User: The target is a CRISPR-associated protein from Desulfobacteraceae: MKKLYLMFNHTLQPEQKAWADDHFGPCRVIEMPDHLKASWGQIPSDCETLFSRLAPFRDWLDQYGKANDLVLIQGDFGATYLMVAHAVEKGLVPVYATTERKALETRMPDGTVKMEHQFRFCRFRKYGE

The starting design is a 63-residue minibinder: QIEFQDDNDFMNAAFRAVQTGDFTEEPLESFMRYAGQDQALYDFILFVAREYERRRRRRRRRQ

Co-folded model of the target and the binder:
Amino acid sequence: MKKLYLMFNHTLQPEQKAWADDHFGPCRVIEMPDHLKASWGQIPSDCETLFSRLAPFRDWLDQYGKANDLVLIQGDFGATYLMVAHAVEKGLVPVYATTERKALETRMPDGTVKMEHQFRFCRFRKYGE
Amino acid sequence: QIEFQDDNDFMNAAFRAVQTGDFTEEPLESFMRYAGQDQALYDFILFVAREYERRRRRRRRRQ
């Protein structure tokens, strides 16, 4: 069974899991250890270099990831870019979720119209494709 | 003509442009248009430009 490693700081929604199972085949979801989750959510915006700071994340994927395992990578753009490059180099399949913004109009009891924006999961897409 | 569905799609397009050597004037204009006034997206474009130049220099050093 393929593994889907989660390198992002949100909860994988049931719709996303179902989509992955249907399109990538059944997969087992693997979350980062708590300390990596915390670090991934707090990538410093003011650091001069980022590559060396990402070593724990590279080590985690290197230790547990196997060829053709999936990894969902989303977060700080620079960190994501570097981790996607590493995943490809190691034969993993880095993916991201696409979303669609939809405008919702709600008629309020006082006769006014409220405009809201809703982001809906669309699909996973492979980086580099 | 490059269209980006969201930030992740934009990031993937930038990744592809570096990998294929296509980080040129037209894709760059599309990236800048998408970034608009967003400082984080603009900073990412600068980061990608640096990565692109690094890969270009490696290809030139084959001599």

Where do they meet?

Expert: The binder's first and third helices lie against a target helix bearing Phe77 and Tyr81. The first also reaches strand residues Tyr96 and Arg125 and the target's tail, Tyr127 to Glu129. Residues numbered above 63 are always the target's, and lower ones are the binder's unless stated otherwise. All structures and effects on binding here are computed, with nothing measured.

User: The first round changes Ala40 to Ser and Phe44 to Trp in the third helix. What happens?

Expert: Ala40 grazes target Phe77, while Phe44 rests against Phe77 and Tyr81. Predicted binding is weaker, so the starting design stays. The variant has no reliable placement; tryptophan may be too bulky, though serine could share the blame.

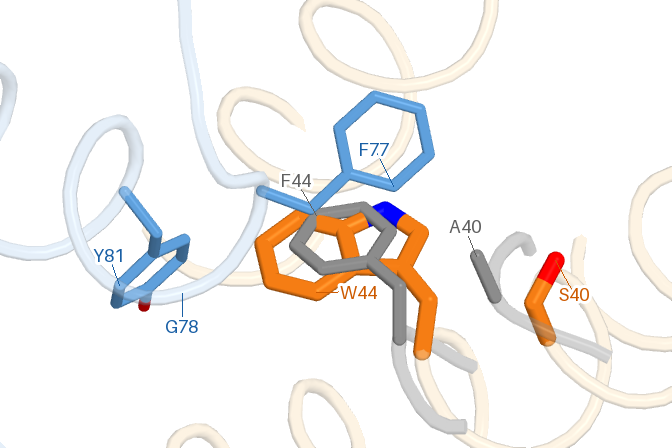
Phe44 to Trp and Ala40 to Ser near target Phe77, Gly78 and Tyr81, with old side chains gray, new ones orange and target residues blue. Here and below, any dashes link polar atoms that lie close in one sampled model; the description keeps to bonds found in a majority of the models.

User: What about Asp9 to Trp and Phe15 to Leu in the first helix?

Expert: Asp9 hydrogen-bonds to target Tyr96 and forms a salt bridge with Arg125; Phe15 covers Tyr81, Val84, Ala85 and Gly128. The pair weakens predicted binding and is dropped. Its contacts are uncertain, but leucine may underfill the broad patch beneath the ring.

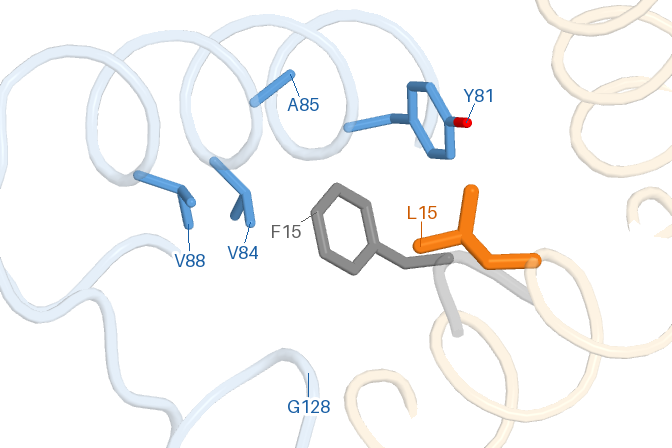
Phe15 to Leu, overlaid on the earlier pose, near target Tyr81, Val84 and Ala85.

User: And Ala40 to Asp with Glu51 to Asp?

Expert: Ala40 skims target Phe77, and Glu51, further along the third helix, leans on Tyr81. Predicted binding is stronger, and both replacements carry forward. Asp51 adds a hydrogen bond to Tyr81, Asp40 finds no lasting partner, and Arg16 loses its bond to the Glu129 backbone. The shorter acid at 51 may meet the tyrosine hydroxyl better, though its effect isn't isolated.

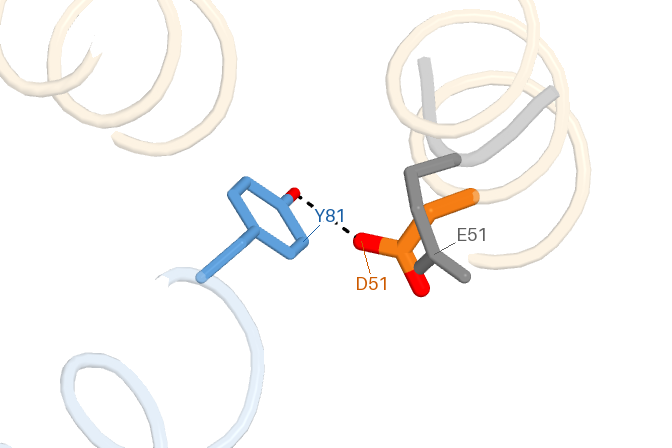
Glu51 to Asp beside target Tyr81.

User: How do Met11 to Ile and Asn12 to Ser fare?

Expert: In the first helix, Met11 touches target Phe77, Thr80, Tyr81 and Tyr127. Asn12 lies against Tyr96 and Tyr127, hydrogen-bonding to Tyr96 and the backbones of Gly128 and Glu129. Stronger predicted binding makes this the best design so far. Ile11 keeps the same neighbors, while Ser12 retains the packing and the Gly128 bond. Gln5, Asp6 and Asn8 lose bonds to the target backbone, so a more compact fit may outweigh lost hydrogen bonds.

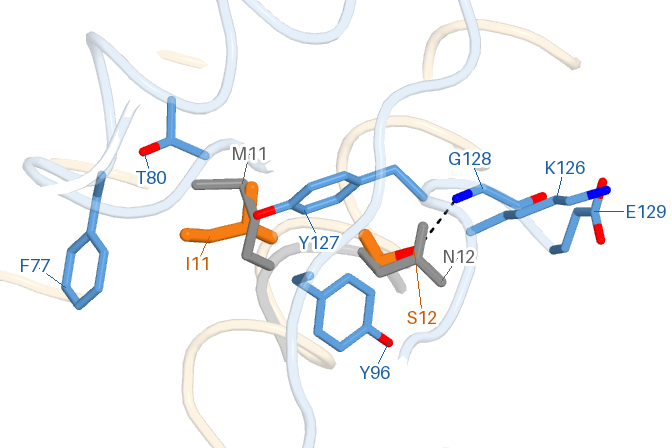
Asn12 to Ser and Met11 to Ile among target Phe77, Tyr96, Tyr127 and Gly128.

User: What follows from Leu41 to Tyr and Phe44 to Val?

Expert: Both third-helix residues contact target Phe77, and Phe44 also spans Gly78 and Tyr81. Predicted binding is far weaker, and neither is kept. No dependable arrangement emerges; tyrosine may crowd Phe77, or valine may leave a gap.

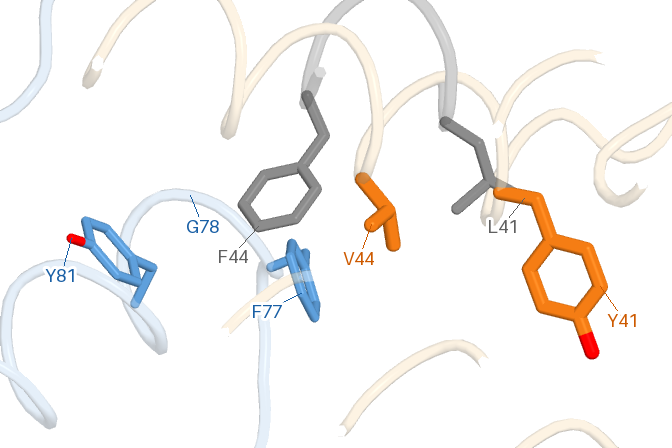
Phe44 to Val and Leu41 to Tyr near target Phe77, Gly78 and Tyr81.

User: And Leu41 to Ala alone?

Expert: Leu41 presses against target Phe77. With alanine, predicted binding is far stronger, so it stays. Ala41 still touches Phe77, and Phe10 and Asp40 now join it, although Phe47 loses contact with target Leu50. The small methyl group probably lets both helices close around the ring.

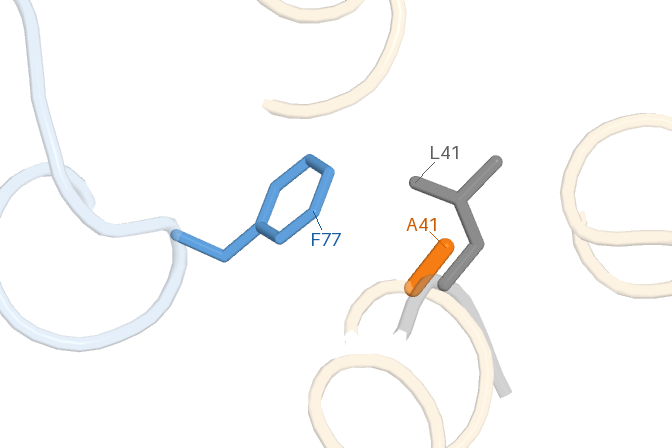
Leu41 to Ala beside target Phe77.

User: What does Asp9 to His do?

Expert: Asp9 touches and hydrogen-bonds to target Tyr96 and pairs with Arg125. Predicted binding is about unchanged, and the best design so far keeps aspartate. Histidine only brushes those residues, suggesting these polar bonds bring little net benefit, perhaps because water competes for them.

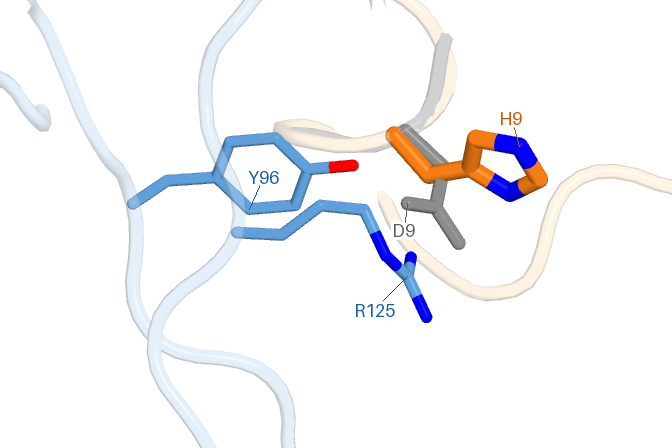
Asp9 to His near target Tyr96 and Arg125.

User: How about Ile11 to Arg with Phe47 to Thr?

Expert: Ile11 nestles among target Phe77, Thr80, Tyr81 and Tyr127; Phe47, in the third helix, meets Tyr81 and Leu82. Much weaker predicted binding rules the pair out. The binder's position is unresolved, but burying a charge and removing an aromatic ring could each be costly on this hydrophobic surface.

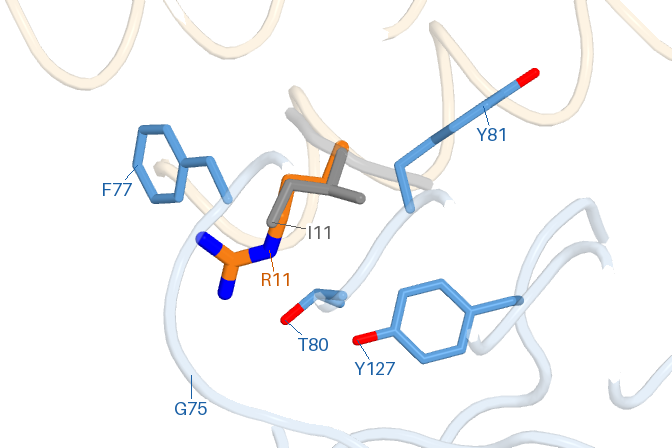
Ile11 to Arg among target Phe77, Thr80, Tyr81 and Tyr127.

User: Suppose the round changes Ser12 to Met and Val48 to Ile?

Expert: Ser12 sits against target Tyr96 and Tyr127 and bonds to the Gly128 backbone; Val48 touches Tyr81 from the third helix. Binding is predicted to be far weaker, and both are discarded. With no trustworthy structure, crowding or the loss of serine's hydroxyl is only a guess.

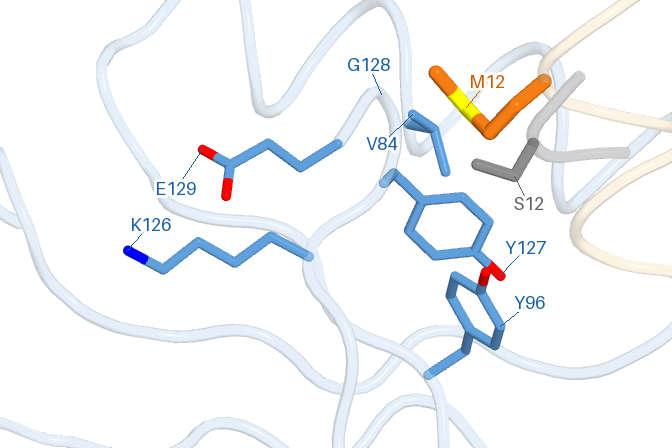
Ser12 to Met near target Tyr96, Tyr127 and Gly128.

User: What of Arg16 to Lys and Phe44 to Pro?

Expert: Arg16, in the first helix, rests on target Gly128, and Phe44 covers Phe77, Gly78 and Tyr81. Predicted binding weakens sharply, so neither stays. The complex is poorly defined, plausibly because proline both removes the ring and disrupts helical hydrogen bonding.

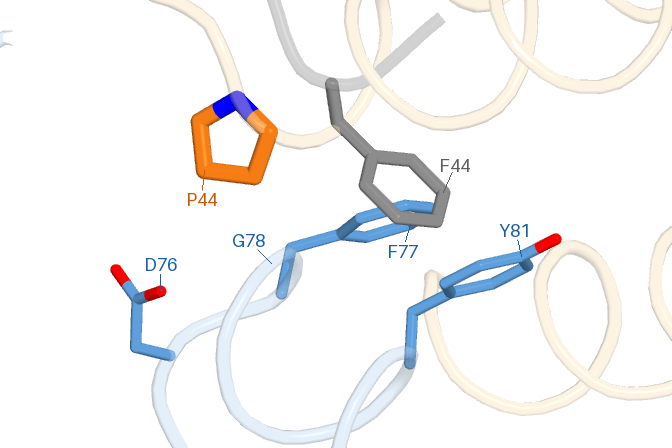
Phe44 to Pro near target Phe77, Gly78 and Tyr81.

User: And Ala14 to Pro with Ala41 to Leu?

Expert: Ala14 just reaches target Tyr81, while Ala41 contacts Phe77. This variant is set aside with far weaker predicted binding and no clear docking position. Proline may distort the first helix, and leucine restores bulk that was unfavorable earlier.

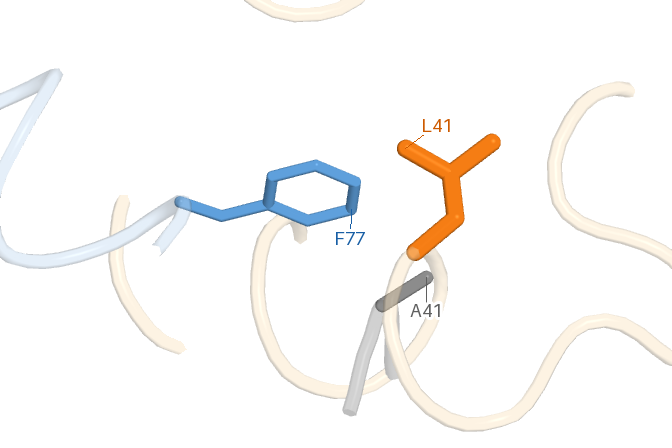
Ala41 to Leu beside target Phe77.

User: What comes of Phe10 to Ile and Arg16 to Leu?

Expert: From the first helix, Phe10 meets target Phe77 and Arg16 meets Gly128. Predicted binding is much weaker, so both originals remain. New contacts can't be assigned, but isoleucine may lose ring-to-ring packing, and leucine may suit the polar tail poorly.

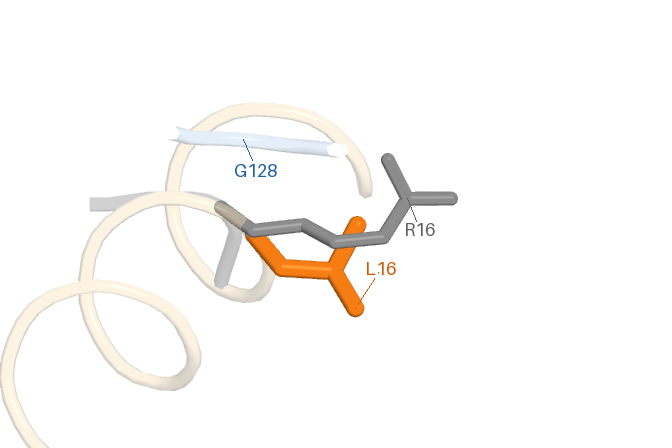
Arg16 to Leu beside target Gly128.

User: How does Gln5 to Glu do alongside Asp9 to His?

Expert: Gln5, in the opening loop, lightly touches target Thr99; Asp9 bonds to Tyr96 and Arg125. Together they give stronger predicted binding, and both carry forward. Glu5 takes over the salt bridge to Arg125, while His9 makes only glancing contact. Since histidine alone changed little, glutamate likely supplies the gain, though it may depend on His9.

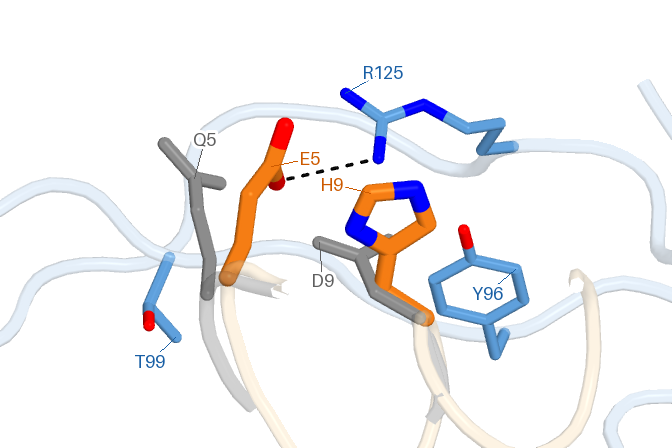
Asp9 to His and Gln5 to Glu near target Tyr96, Thr99 and Arg125.

User: And Asp6 to Leu, in the same loop?

Expert: Asp6 has only marginal contact with target Tyr96. Predicted binding becomes far weaker, so aspartate stays. Leucine finds no consistent partner, and both the Glu5 bridge to Arg125 and the Phe10 contact with Phe77 disappear. Aspartate may organize the loop and the start of the first helix.

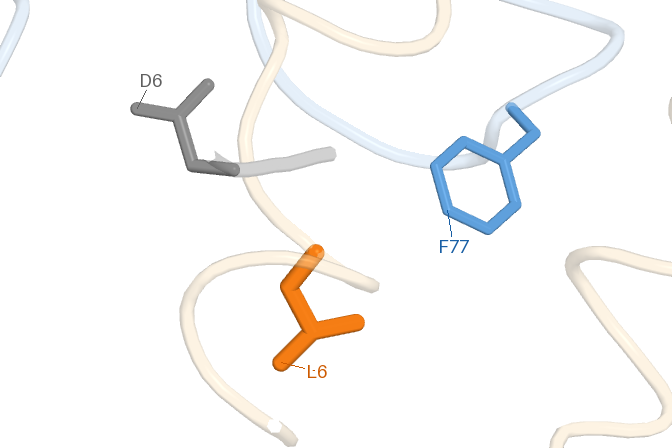
Asp6 to Leu with target Phe77, the old binder overlaid on the new pose.

User: What about Phe10 to Ile with Val18 to Leu?

Expert: Phe10 lies against target Phe77, and Val18, in the same helix, scarcely reaches Tyr81. The result is far weaker predicted binding, and the pair is dropped. Its placement is uncertain. Another setback with Ile10 suggests the ring matters, without clearing Leu18.

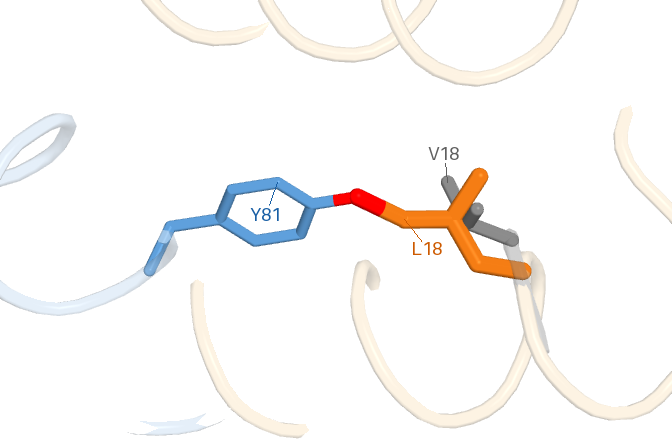
Val18 to Leu beside target Tyr81.

User: And Phe10 to Leu with Phe44 to Ile?

Expert: Both rings touch target Phe77, with Phe44 extending over Gly78 and Tyr81. Predicted binding is much weaker, and the rings are retained. No convincing complex forms in the prediction; smaller aliphatic groups may fail to enclose Phe77.

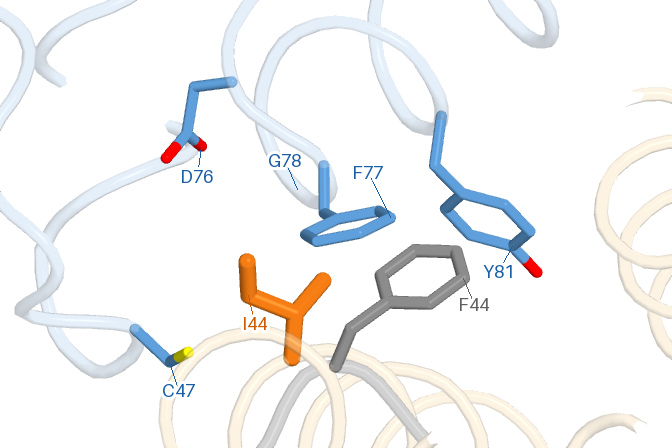
Phe44 to Ile, overlaid on the earlier pose, near target Phe77, Gly78 and Tyr81.

User: What does Phe44 to Ile do by itself?

Expert: Phe44 bridges target Phe77, Gly78 and Tyr81. This replacement alone makes predicted binding far weaker and is rejected. Ile44 reaches only Phe77, and Phe47 loses its contact with Tyr81. Phenylalanine's flat shape and size seem to fit here, consistent with the rounds involving tryptophan, valine and proline.

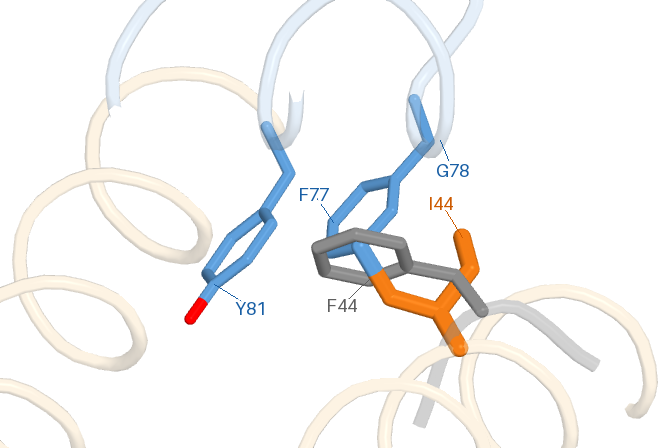
Phe44 to Ile against target Phe77, Gly78 and Tyr81.

User: How about Ser12 to Val and Asp51 to Met?

Expert: Ser12 hydrogen-bonds to the target's Gly128 backbone, and Asp51 to Tyr81. Predicted binding weakens greatly, leaving the best design so far as it is. The new geometry is unreliable, but neither nonpolar side chain is likely to reproduce those bonds.

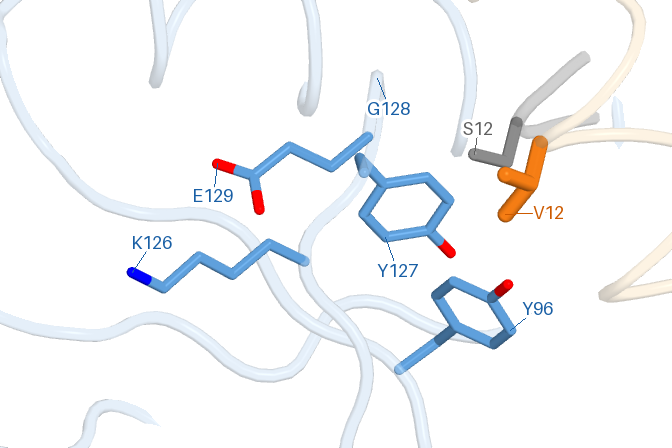
Ser12 to Val near target Tyr96, Tyr127 and Gly128.

User: What happens with Ala17 to Leu and Arg56 to Glu?

Expert: They sit in the first and third helices, neither in sustained contact with the target. Predicted binding is stronger, and both are kept. The new residues also lack steady target partners, so contacts don't explain the gain.

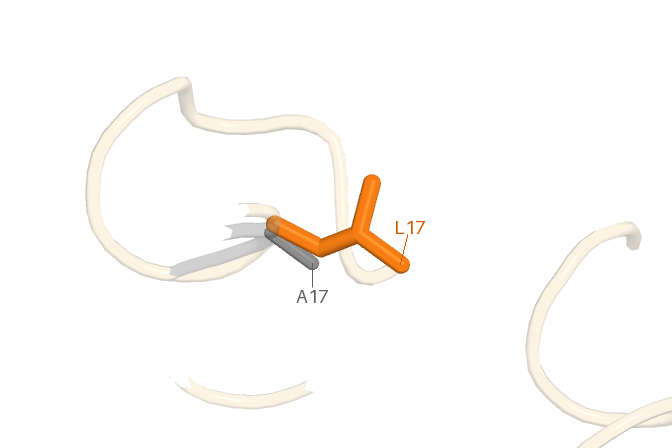
Ala17 to Leu, with no target residue close enough to draw.

User: Which design is best overall, and what does this target want?

Expert: That round gives the best design, with far stronger predicted binding than the start and a confidently modelled interface: QIEFEDDNHFISAAFRLVQTGDFTEEPLESFMRYAGQDQDAYDFILFVARDYERRERRRRRRQ

It carries Glu5, His9, Ile11, Ser12, Leu17, Asp40, Ala41, Asp51 and Glu56.

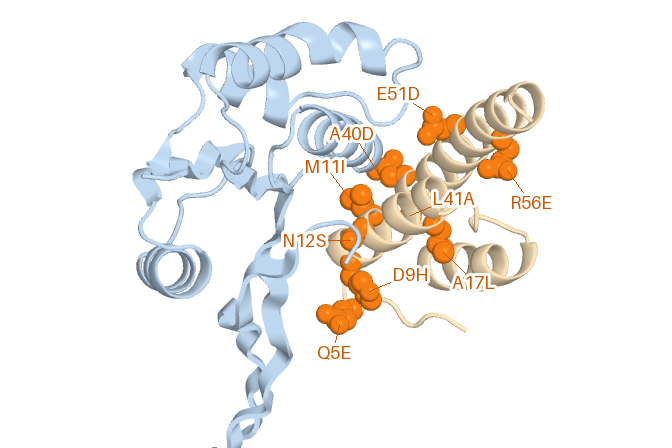
The final complex, with the target pale blue, the binder pale orange and side chains differing from the start as orange spheres.

Expert: The predictions favor close hydrophobic packing around target Phe77 and Tyr81. The clearest preferences are a small alanine at binder position 41 and phenylalanine at 44. Phe10, Ile11, Phe15, Phe47 and Val48 complete that surface, though they were only changed in pairs.

Around it, the favored design uses polar side chains: Glu5 for target Arg125, Asn8 for Gln74, a small Ser12 for the Gly128 backbone, which Arg16 also bonds to, Asp40 for target Ser45, and Asp51 for Tyr81. Asp6 appears worth keeping despite its minimal contact, while position 9 accepts either aspartate or histidine.

The predictions disfavor bulk at 41, replacing the ring at 44 and leucine at 6. Paired replacements also caution against charge at 11, larger nonpolar groups at 12, losing the other interface rings, and proline in either contacting helix.